Interviewer: The target is the PH domain of rat G protein-coupled receptor kinase 3: DCIMHGYMLKLGNPFLTQWQRRYFYLFPNRLEWRGEGESRQNLLTMEQIMSVEETQIKDRKCILLRVKGGKQFVLQCESDPEFAQWLKELTCTFN

The starting antibody Fv is: VH: QVQLVQSGAEVKKPGASVKVSCKASGYTSILDKFEWVRQAPRQGLEWMGEITHSPKGSRLNQKFKDRVTMTRDTSTSTVYMELSSLRSEDTAVYYCARRSPLDPNLYWGQGTLVTVSS VL: DIVMTQTPLSLSVTPGQPASISCRSSQSLDSGYEGDDLYWYLHKPGQPPQLLIYEASNRFSGVPDRFSGSGSGTDFTLKISRVEAEDVGVYYCMQNLDDEKTFGGGTKVEIK

This is the structural model for those sequences.
């Protein structure tokens, strides 16, 4: 049931401004990831996602997920082809 | 350093409206959020809502949804909170705040006292 | 609507002694990612609110280490290991899980 998986950089919590490399799994109903060495899975349901948008930070294209609770997930991909694929799959799955 | 400067104190009659401004110095981005929080005398803090550059990123406290409008003027780096149909219970100090995922700091305005009295 | 209940309503503390404030939510604040959406603020009259703790247990930049947050799910605690004169004010918990932020009723901390 996994639609897509791979590494992305995730901007950390809103008060630390650090990029964190995470391995993501996209399923029809959720996005999962785990921090390096952590046993706990983090889970964001498609119902929690309000929008999937393209934005730009310091000349790098980023995917912006607007999430319930005013949360903003900012994701960078390792290459332009991966960016295009992640943006496409997240946009299709979130709808 | 980033500062948020709010408009001055206001005295209003019941049934009127008030529009409080909050001007940000420094650079703002599409990811920034501005929020409004108030405190009435002898009461706790109450969140009123938040606004971003995009309408998709904005939220309002349902208690105020029919009476509050939040807007942003990017050319002047100013956000506004307008509260209509004022009641005596709306007497409070109103604070704006700015958060950004690109800036680890949390910035607050100095507060604006709005007094509603007949 | 998520209701936040704080206890006690007030504390009178001898300088240098510990203080403990409880916050209970009407439903779990576990977001499913990166901890619980529970925040602690200190508000002094004439000043804007000050963020102390974010995501239940993380101290905000510049906050002294005598402040600590703990708890999960529906039960949360703010502790001040040694209360100082500058800690006087009203402490609020706040949740930001879903549609709206809501504050607890506040806990007034005074020095005796």
């Amino acid at each position: 049931d996994c639609i897509m998986h791979g590494y992305m950089l995730k901007l950390g919590n809103p008060f630390l401004t650090q990029w964190q490399r995470r391995y993501f799994y996209l399923f029809p109903n959720r996005l999962e990831w785990r921090g390096e060495g952590e046993s706990r899975q983090n889970l964001l349901t498609m119902e929690q996602i309000m929008s999937v948008e393209e934005t730009q930070i310091k000349d790098r294209k980023c995917i912006l997920l607007r999430v319930k609770g005013g949360k903003q997930f900012v994701l960078q991909c390792e290459s332009d082809p991966e960016f295009a694929q992640w943006l496409k799959e997240l946009t299709c799955t979130f709808n | 350093q980033v500062q948020l400067v709010q408009s001055g104190a206001e005295v209003k009659k019941p049934g009127a409206s008030v529009k409080v401004s909050c001007k940000a110095s420094g650079y703002t981005s599409i990811l920034d959020k501005f929020e409004w929080v108030r405190q009435a005398p002898r009461q706790g803090l109450e969140w009123m809502g938040e606004i971003t550059h995009s309408p998709k990123g904005s939220r309002l406290n349902q208690k105020f949804k029919d009476r509050v409008t939040m807007t942003r003027d990017t050319s002047t780096s100013t956000v506004y909170m307008e509260l209509s149909s004022l009641r005596s219970e709306d007497t409070a100090v109103y604070y704006c705040a700015r958060r950004s995922p690109l800036d680890p700091n949390l910035y607050w305005g100095q507060g604006t006292l709005v007094t509603v009295s007949s | 609507d998520i209701v936040m209940t704080q206890t006690p309503l007030s504390l009178s503390v001898t300088p240098g002694q510990p203080a403990s404030i409880s916050c209970r939510s009407s439903q779990s604040l576990d977001s499913g990612y990166e901890g619980d959406d529970l925040y602690w603020y200190l508000h002094k009259p004439g000043q804007p609110p000050q963020l102390l703790i974010y995501e239940a247990s993380n101290r905000f930049s510049g906050v002294p280490d005598r402040f600590s947050g703990s708890g999960s799910g529906t039960d949360f605690t703010l502790k001040i290991s040694r209360v100082e004169a500058e800690d006087v004010g009203v402490y609020y918990c706040m949740q930001n899980l879903d549609d709206e932020k809501t504050f607890g009723g506040g806990t007034k901390v005074e020095i005796k």

Designer: Every structure and outcome here is computed, and none is measured.

Interviewer: Number each chain sequentially, with HC and LC marking the binder's heavy and light chains and unmarked residues belonging to the target. Which binds more tightly, the HC L31W, HC S100V mutant or our starting reference?

Designer: The reference, by prediction. HC W31 keeps I57 and reaches T55 and V74, but gives up the leucine's contact with L64 and backbone hydrogen bond to Q72. HC V100 finds no lasting partner. The larger ring may shift the loop.

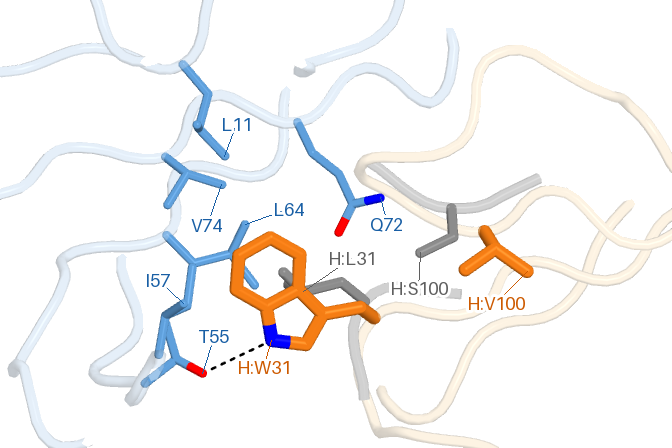
HC L31W and HC S100V, with old side chains gray, new ones orange, and target residues including T55, I57 and Q72 blue. These views use one predicted model apiece and draw its polar contacts as dashes; the discussion ignores those that don't recur across predictions.

Interviewer: After HC K33Q and LC N96S, does the binder attach better?

Designer: Yes, it is predicted to, and this becomes the reference. HC Q33 keeps the hydrogen bond to the G70 backbone and adds one to Q72, plausibly because an amide both donates and accepts. LC S96 retains its backbone bond to K71 but releases G69. HC R59 and LC D98 also lose bonds to G69, while LC D99 gains one and HC R99 bonds to G70.

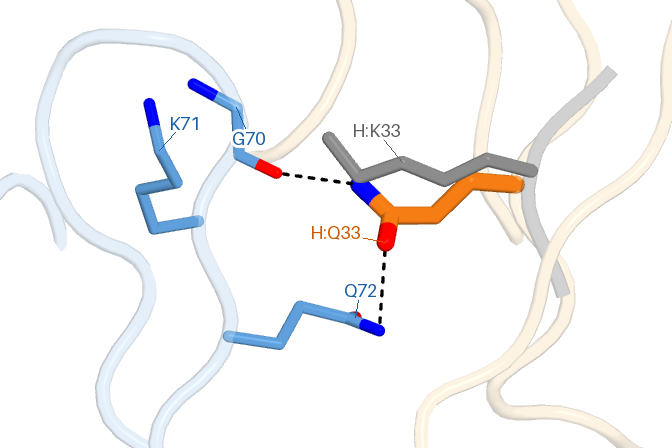
HC K33Q beside target G70, K71 and Q72.

Interviewer: Could HC D103M with LC Y54F cost some grip?

Designer: Yes, the modelled grip loosens. HC M103 only grazes P14 and T17, as the aspartate does. LC F54 stays against F15 and adds N13, which also bonds to LC E55. These contacts don't explain the decline.

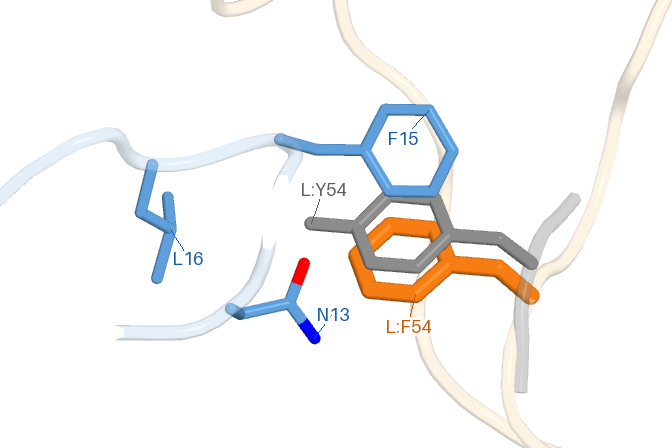
LC Y54F with target N13, F15 and L16.

Interviewer: Do HC D103Y and LC E34H improve binding?

Designer: No, predicted binding worsens. HC Y103 gains a backbone hydrogen bond to T17, but LC H34 loses the glutamate's salt bridge to K10, and LC S31 lets go of Q48. Both mutants replacing HC D103 fare worse, so its charge may matter, though neither isolates it.

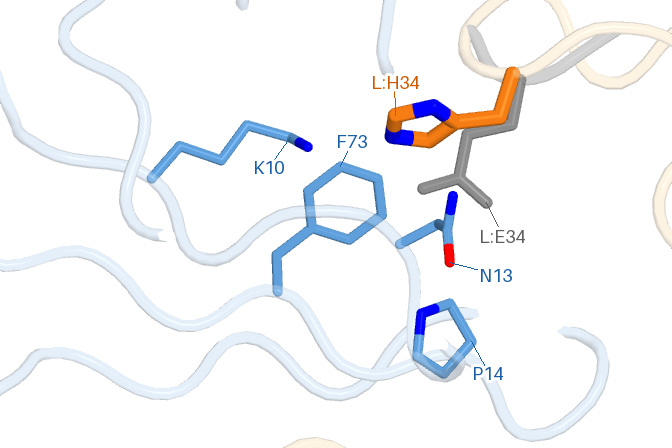
LC E34H near target K10, P14 and F73.

Interviewer: Compare the HC P101L, LC K101H mutant with the reference: which binds more tightly?

Designer: The mutant, in the prediction, so both changes carry forward. Where the proline touches V74, HC L101 lies against L11, G12 and Q72, perhaps filling this partly nonpolar patch better. LC H101 hydrogen-bonds to the G69 backbone, whereas the lysine has no stable partner. Either change could be responsible.

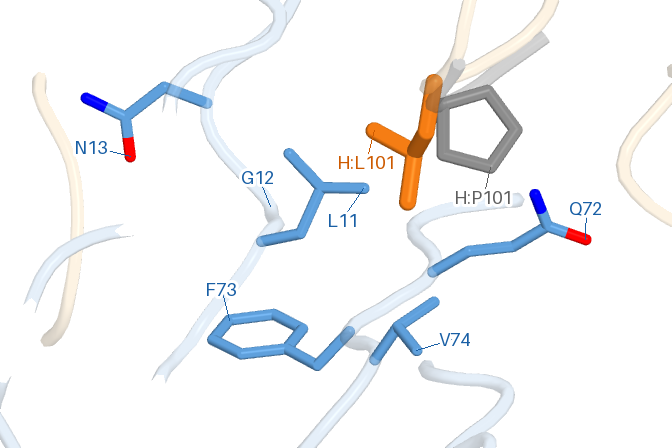
HC P101L among target L11, G12, Q72 and V74.

Interviewer: Does the binder attach better after LC G32E and LC D99Y?

Designer: No, it is expected to attach far less well. LC E32 preserves the backbone pairing with L43, but LC Y99 loses the aspartate's contact with K68 and bond to G69. Contacts with I57, Q48 and V67 also go. A small acid probably suits the neighbourhood of K68 better than a ring.

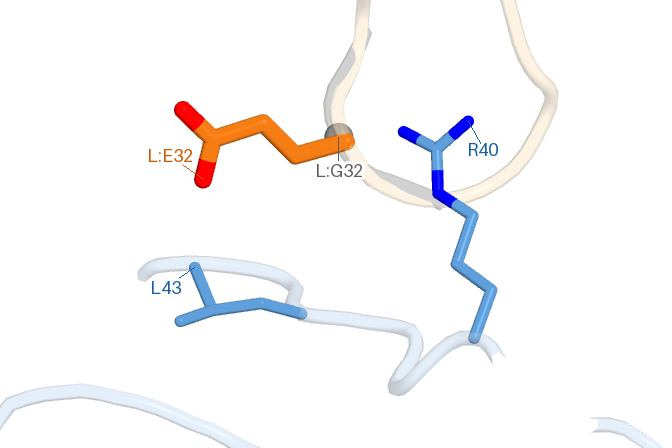
LC G32E beside target R40 and L43.

Interviewer: Could HC S54Y and LC G32M weaken the hold?

Designer: Yes, the predicted hold weakens. HC Y54 rests on E53 and R66, which the serine only brushes, and LC M32 adds contact with L43. Yet LC S31 loses its bond to Q48, as in the other mutant replacing LC G32. This loop may need glycine's backbone freedom.

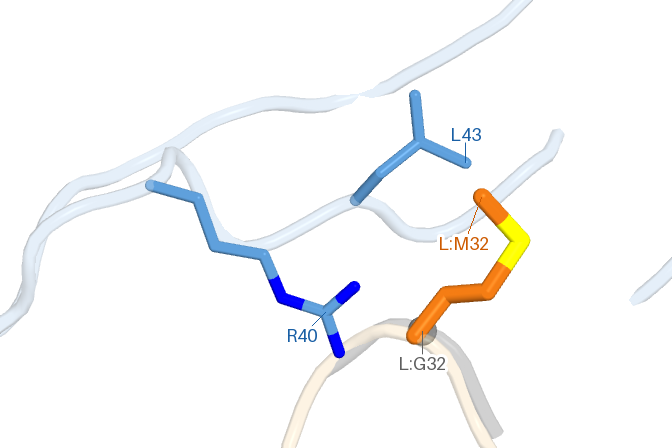
LC G32M beside target R40 and L43.

Interviewer: Does HC S54D with LC E34G improve binding?

Designer: No, it's computed to be roughly neutral. HC D54 puts a negative charge near E53. LC E34 only skims G12, P14 and F73 in this reference, so there may be little to lose by removing its side chain.

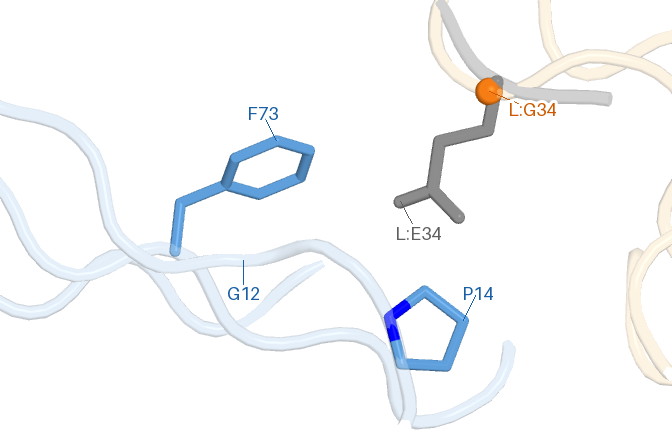
LC E34G with target G12, P14 and F73.

Interviewer: Which binds more tightly, the reference or the mutant with HC L101W and LC D99L?

Designer: The reference, by a large predicted margin. HC W101 keeps L11 and Q72 but loses G12. LC L99 touches M50 and K68 without bonding to G69. The bonds from HC Q33 to Q72 and HC R99 to G70 disappear too, suggesting that added nonpolar contact cannot replace this polar network.

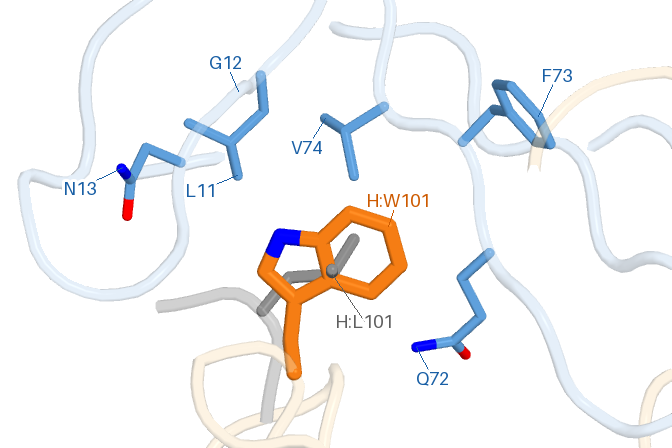
HC L101W among target L11, G12, Q72 and V74.

Interviewer: After HC R59L and LC D98Q, is attachment better?

Designer: No, it is modelled about as before. Both positions sit at the fringe of the G69 loop with either side chain, which may explain their tolerance. LC S96 gains a bond to K71, while HC R99 loses G70 and HC L31 loses L64.

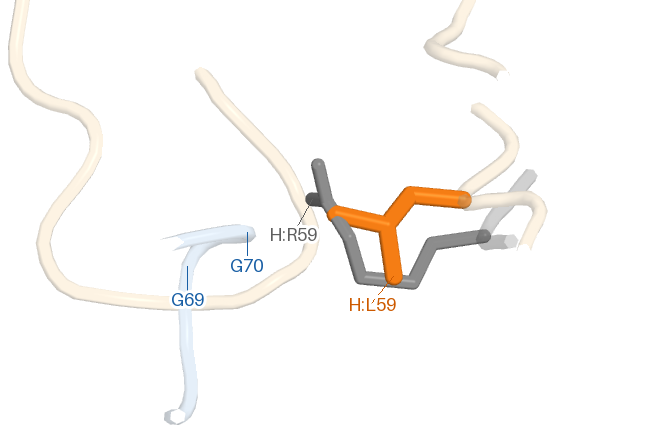
HC R59L near target G69 and G70.

Interviewer: Could HC L102T and LC E55G cost the binder some grip?

Designer: No, the predicted grip stays about the same. The shorter HC T102 only brushes I57, where leucine makes firm contact, and LC G55 gives up P14. Both contacts appear dispensable.

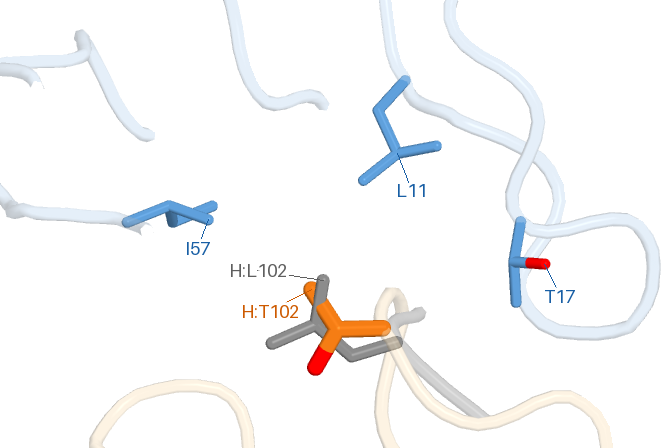
HC L102T with target L11, T17 and I57.

Interviewer: Do HC S54H and LC Y54W improve binding?

Designer: No, the prediction is roughly neutral. HC H54 settles against E53 and R66, and LC W54 adds L16 to the tyrosine's P14 and F15. The larger side chains touch more of the target without evident benefit.

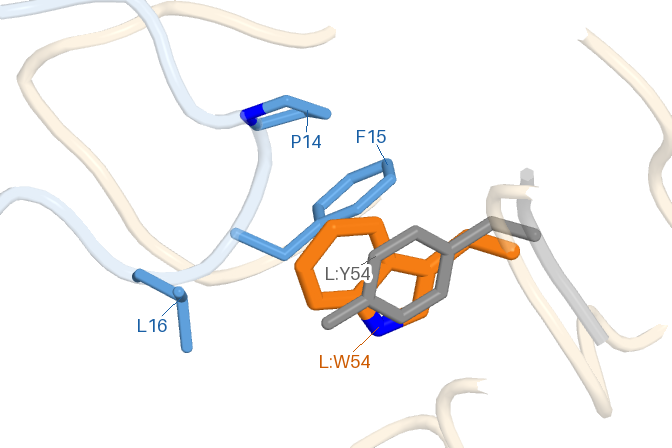
LC Y54W beside target P14, F15 and L16.

Interviewer: Compare HC S54N plus LC S31V with the reference: which binds more tightly?

Designer: The reference is predicted to. HC N54 gains a hydrogen bond to E53, and LC V31 keeps the backbone bond to Q48. However, HC L101 loses G12 and LC Y33 loses V67. The cost may be indirect, but the contacts don't settle it.

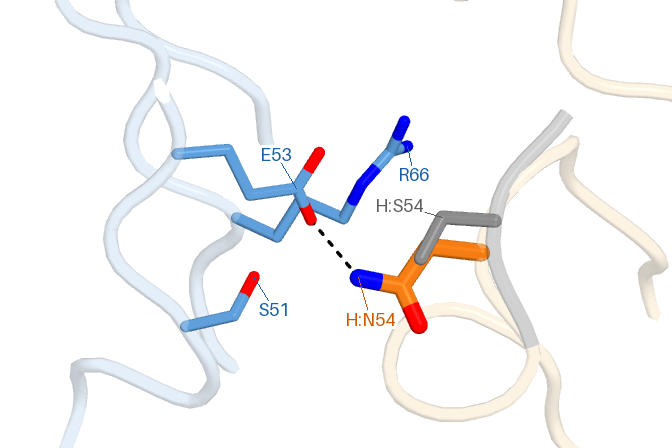
HC S54N near target S51, E53 and R66.

Interviewer: With HC G57Y and LC Y33L, does the binder attach better?

Designer: No, expected attachment is about as before. HC Y57 gains contact with S51 and R66, while LC S96 loses its bond to K71. LC L33 trades V67 for K71 but still covers target W33, L44 and F73, so this hydrophobic patch may not require an aromatic partner.

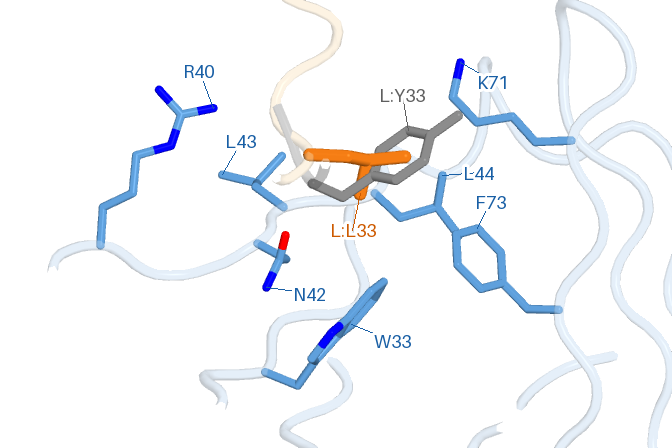
LC Y33L among target W33, L44, K71 and F73.

Interviewer: Could LC S31P and LC E34G loosen the grip?

Designer: No, the computed grip tightens, making this the reference. LC P31 keeps the backbone bond to Q48. LC G34 replaces glancing contacts with backbone bonds to R40 and N42, and LC Y33 trades V67 for N42. Proline may steady the loop while glycine lets it turn. LC E34G gives no gain alongside HC S54D, so its effect could depend on its partner.

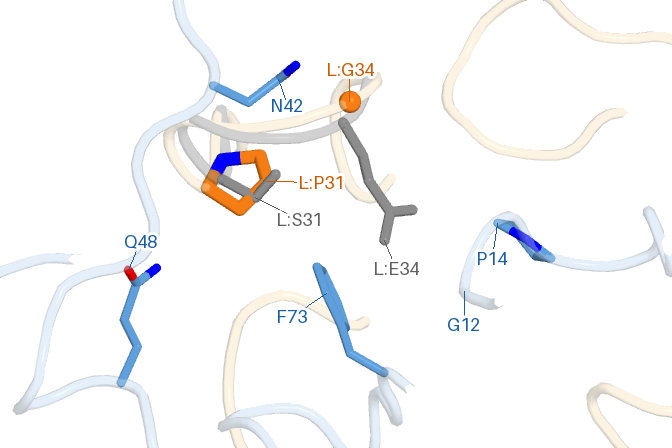
LC E34G and LC S31P with target P14, N42, Q48 and F73.

Interviewer: Does LC G34A with LC S96I improve binding?

Designer: No, it's predicted to be roughly neutral. LC A34 loses the bonds to R40 and N42, while LC I96 keeps its backbone bond to K71 and also leans against that lysine. The effects may cancel, or both may be small.

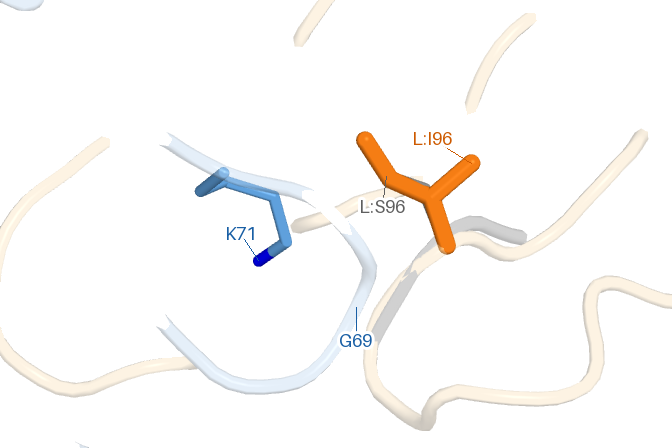
LC S96I beside target G69 and K71.

Interviewer: Which binds more tightly, the HC S54D, LC D37W mutant or the reference?

Designer: The reference, as modelled. HC S54 here bonds to E53 and touches R66, and aspartate exchanges that for a like charge beside E53. LC W37 touches K71 but forfeits the salt bridge, and two heavy-chain bonds to Q72 vanish. Since HC S54D also appears in a neutral mutant, the lost bridge is the likelier cause.

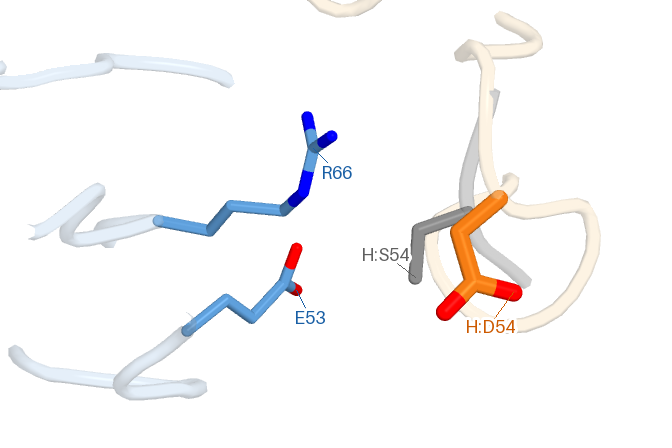
HC S54D near target E53 and R66.

Interviewer: After LC Y39K and LC S96F, does it attach better?

Designer: No, predicted attachment is about as before. LC K39 loses only faint contacts with P14 and F15. LC F96 lies against K71 in place of the backbone bond, possibly an even exchange.

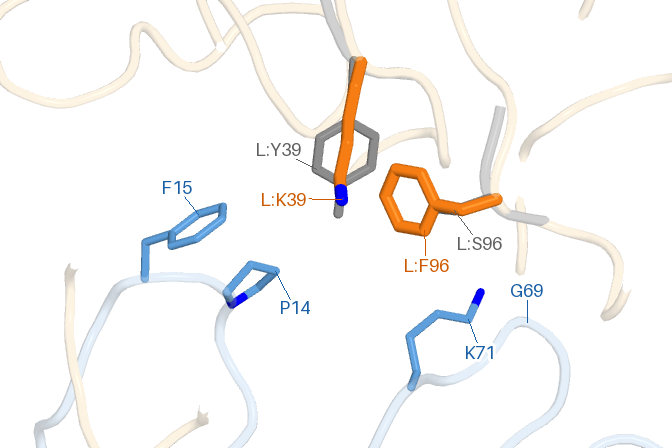
LC S96F and LC Y39K with target P14, F15, G69 and K71.

Interviewer: Which design is best overall?

Designer: The one carrying HC K33Q, HC P101L, LC S31P, LC E34G, LC N96S and LC K101H. It is predicted to bind far better than the start, with a confidently modelled interface. Its sequence is: VH: QVQLVQSGAEVKKPGASVKVSCKASGYTSILDQFEWVRQAPRQGLEWMGEITHSPKGSRLNQKFKDRVTMTRDTSTSTVYMELSSLRSEDTAVYYCARRSLLDPNLYWGQGTLVTVSS VL: DIVMTQTPLSLSVTPGQPASISCRSSQSLDPGYGGDDLYWYLHKPGQPPQLLIYEASNRFSGVPDRFSGSGSGTDFTLKISRVEAEDVGVYYCMQSLDDEHTFGGGTKVEIK

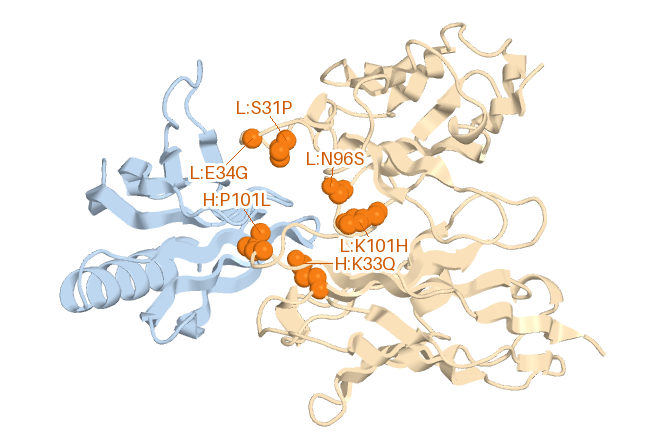
The final complex, with the target pale blue, the binder pale orange and side chains differing from the start as orange spheres.

Interviewer: What does this target want from a binder?

Designer: Because the changes come in pairs, individual preferences are inferences. The predictions favor polar partners along K68 to Q72: HC Q33 for G70 and Q72, LC D99 and LC H101 for the G69 backbone, and the acidic LC D37 for K71.

Around those, they favor medium-sized hydrophobic side chains, with HC L31 on I57, L64 and V74, and HC L101 on L11 and G12. Target W33, L44 and F73 accept LC Y33 or LC L33, while P14 and F15 accept LC Y54 or LC W54. LC P31, LC G32 and LC G34 appear to shape a loop whose backbone bonds to Q48, L43, R40 and N42.

The predictions argue against tryptophan at HC 31, HC 101 or LC 37, and against replacing LC G32, LC D99 or HC D103. Extra bulk at the rim brings no evident gain. They favor side chains that fit while leaving the central hydrogen bonds and salt bridge intact.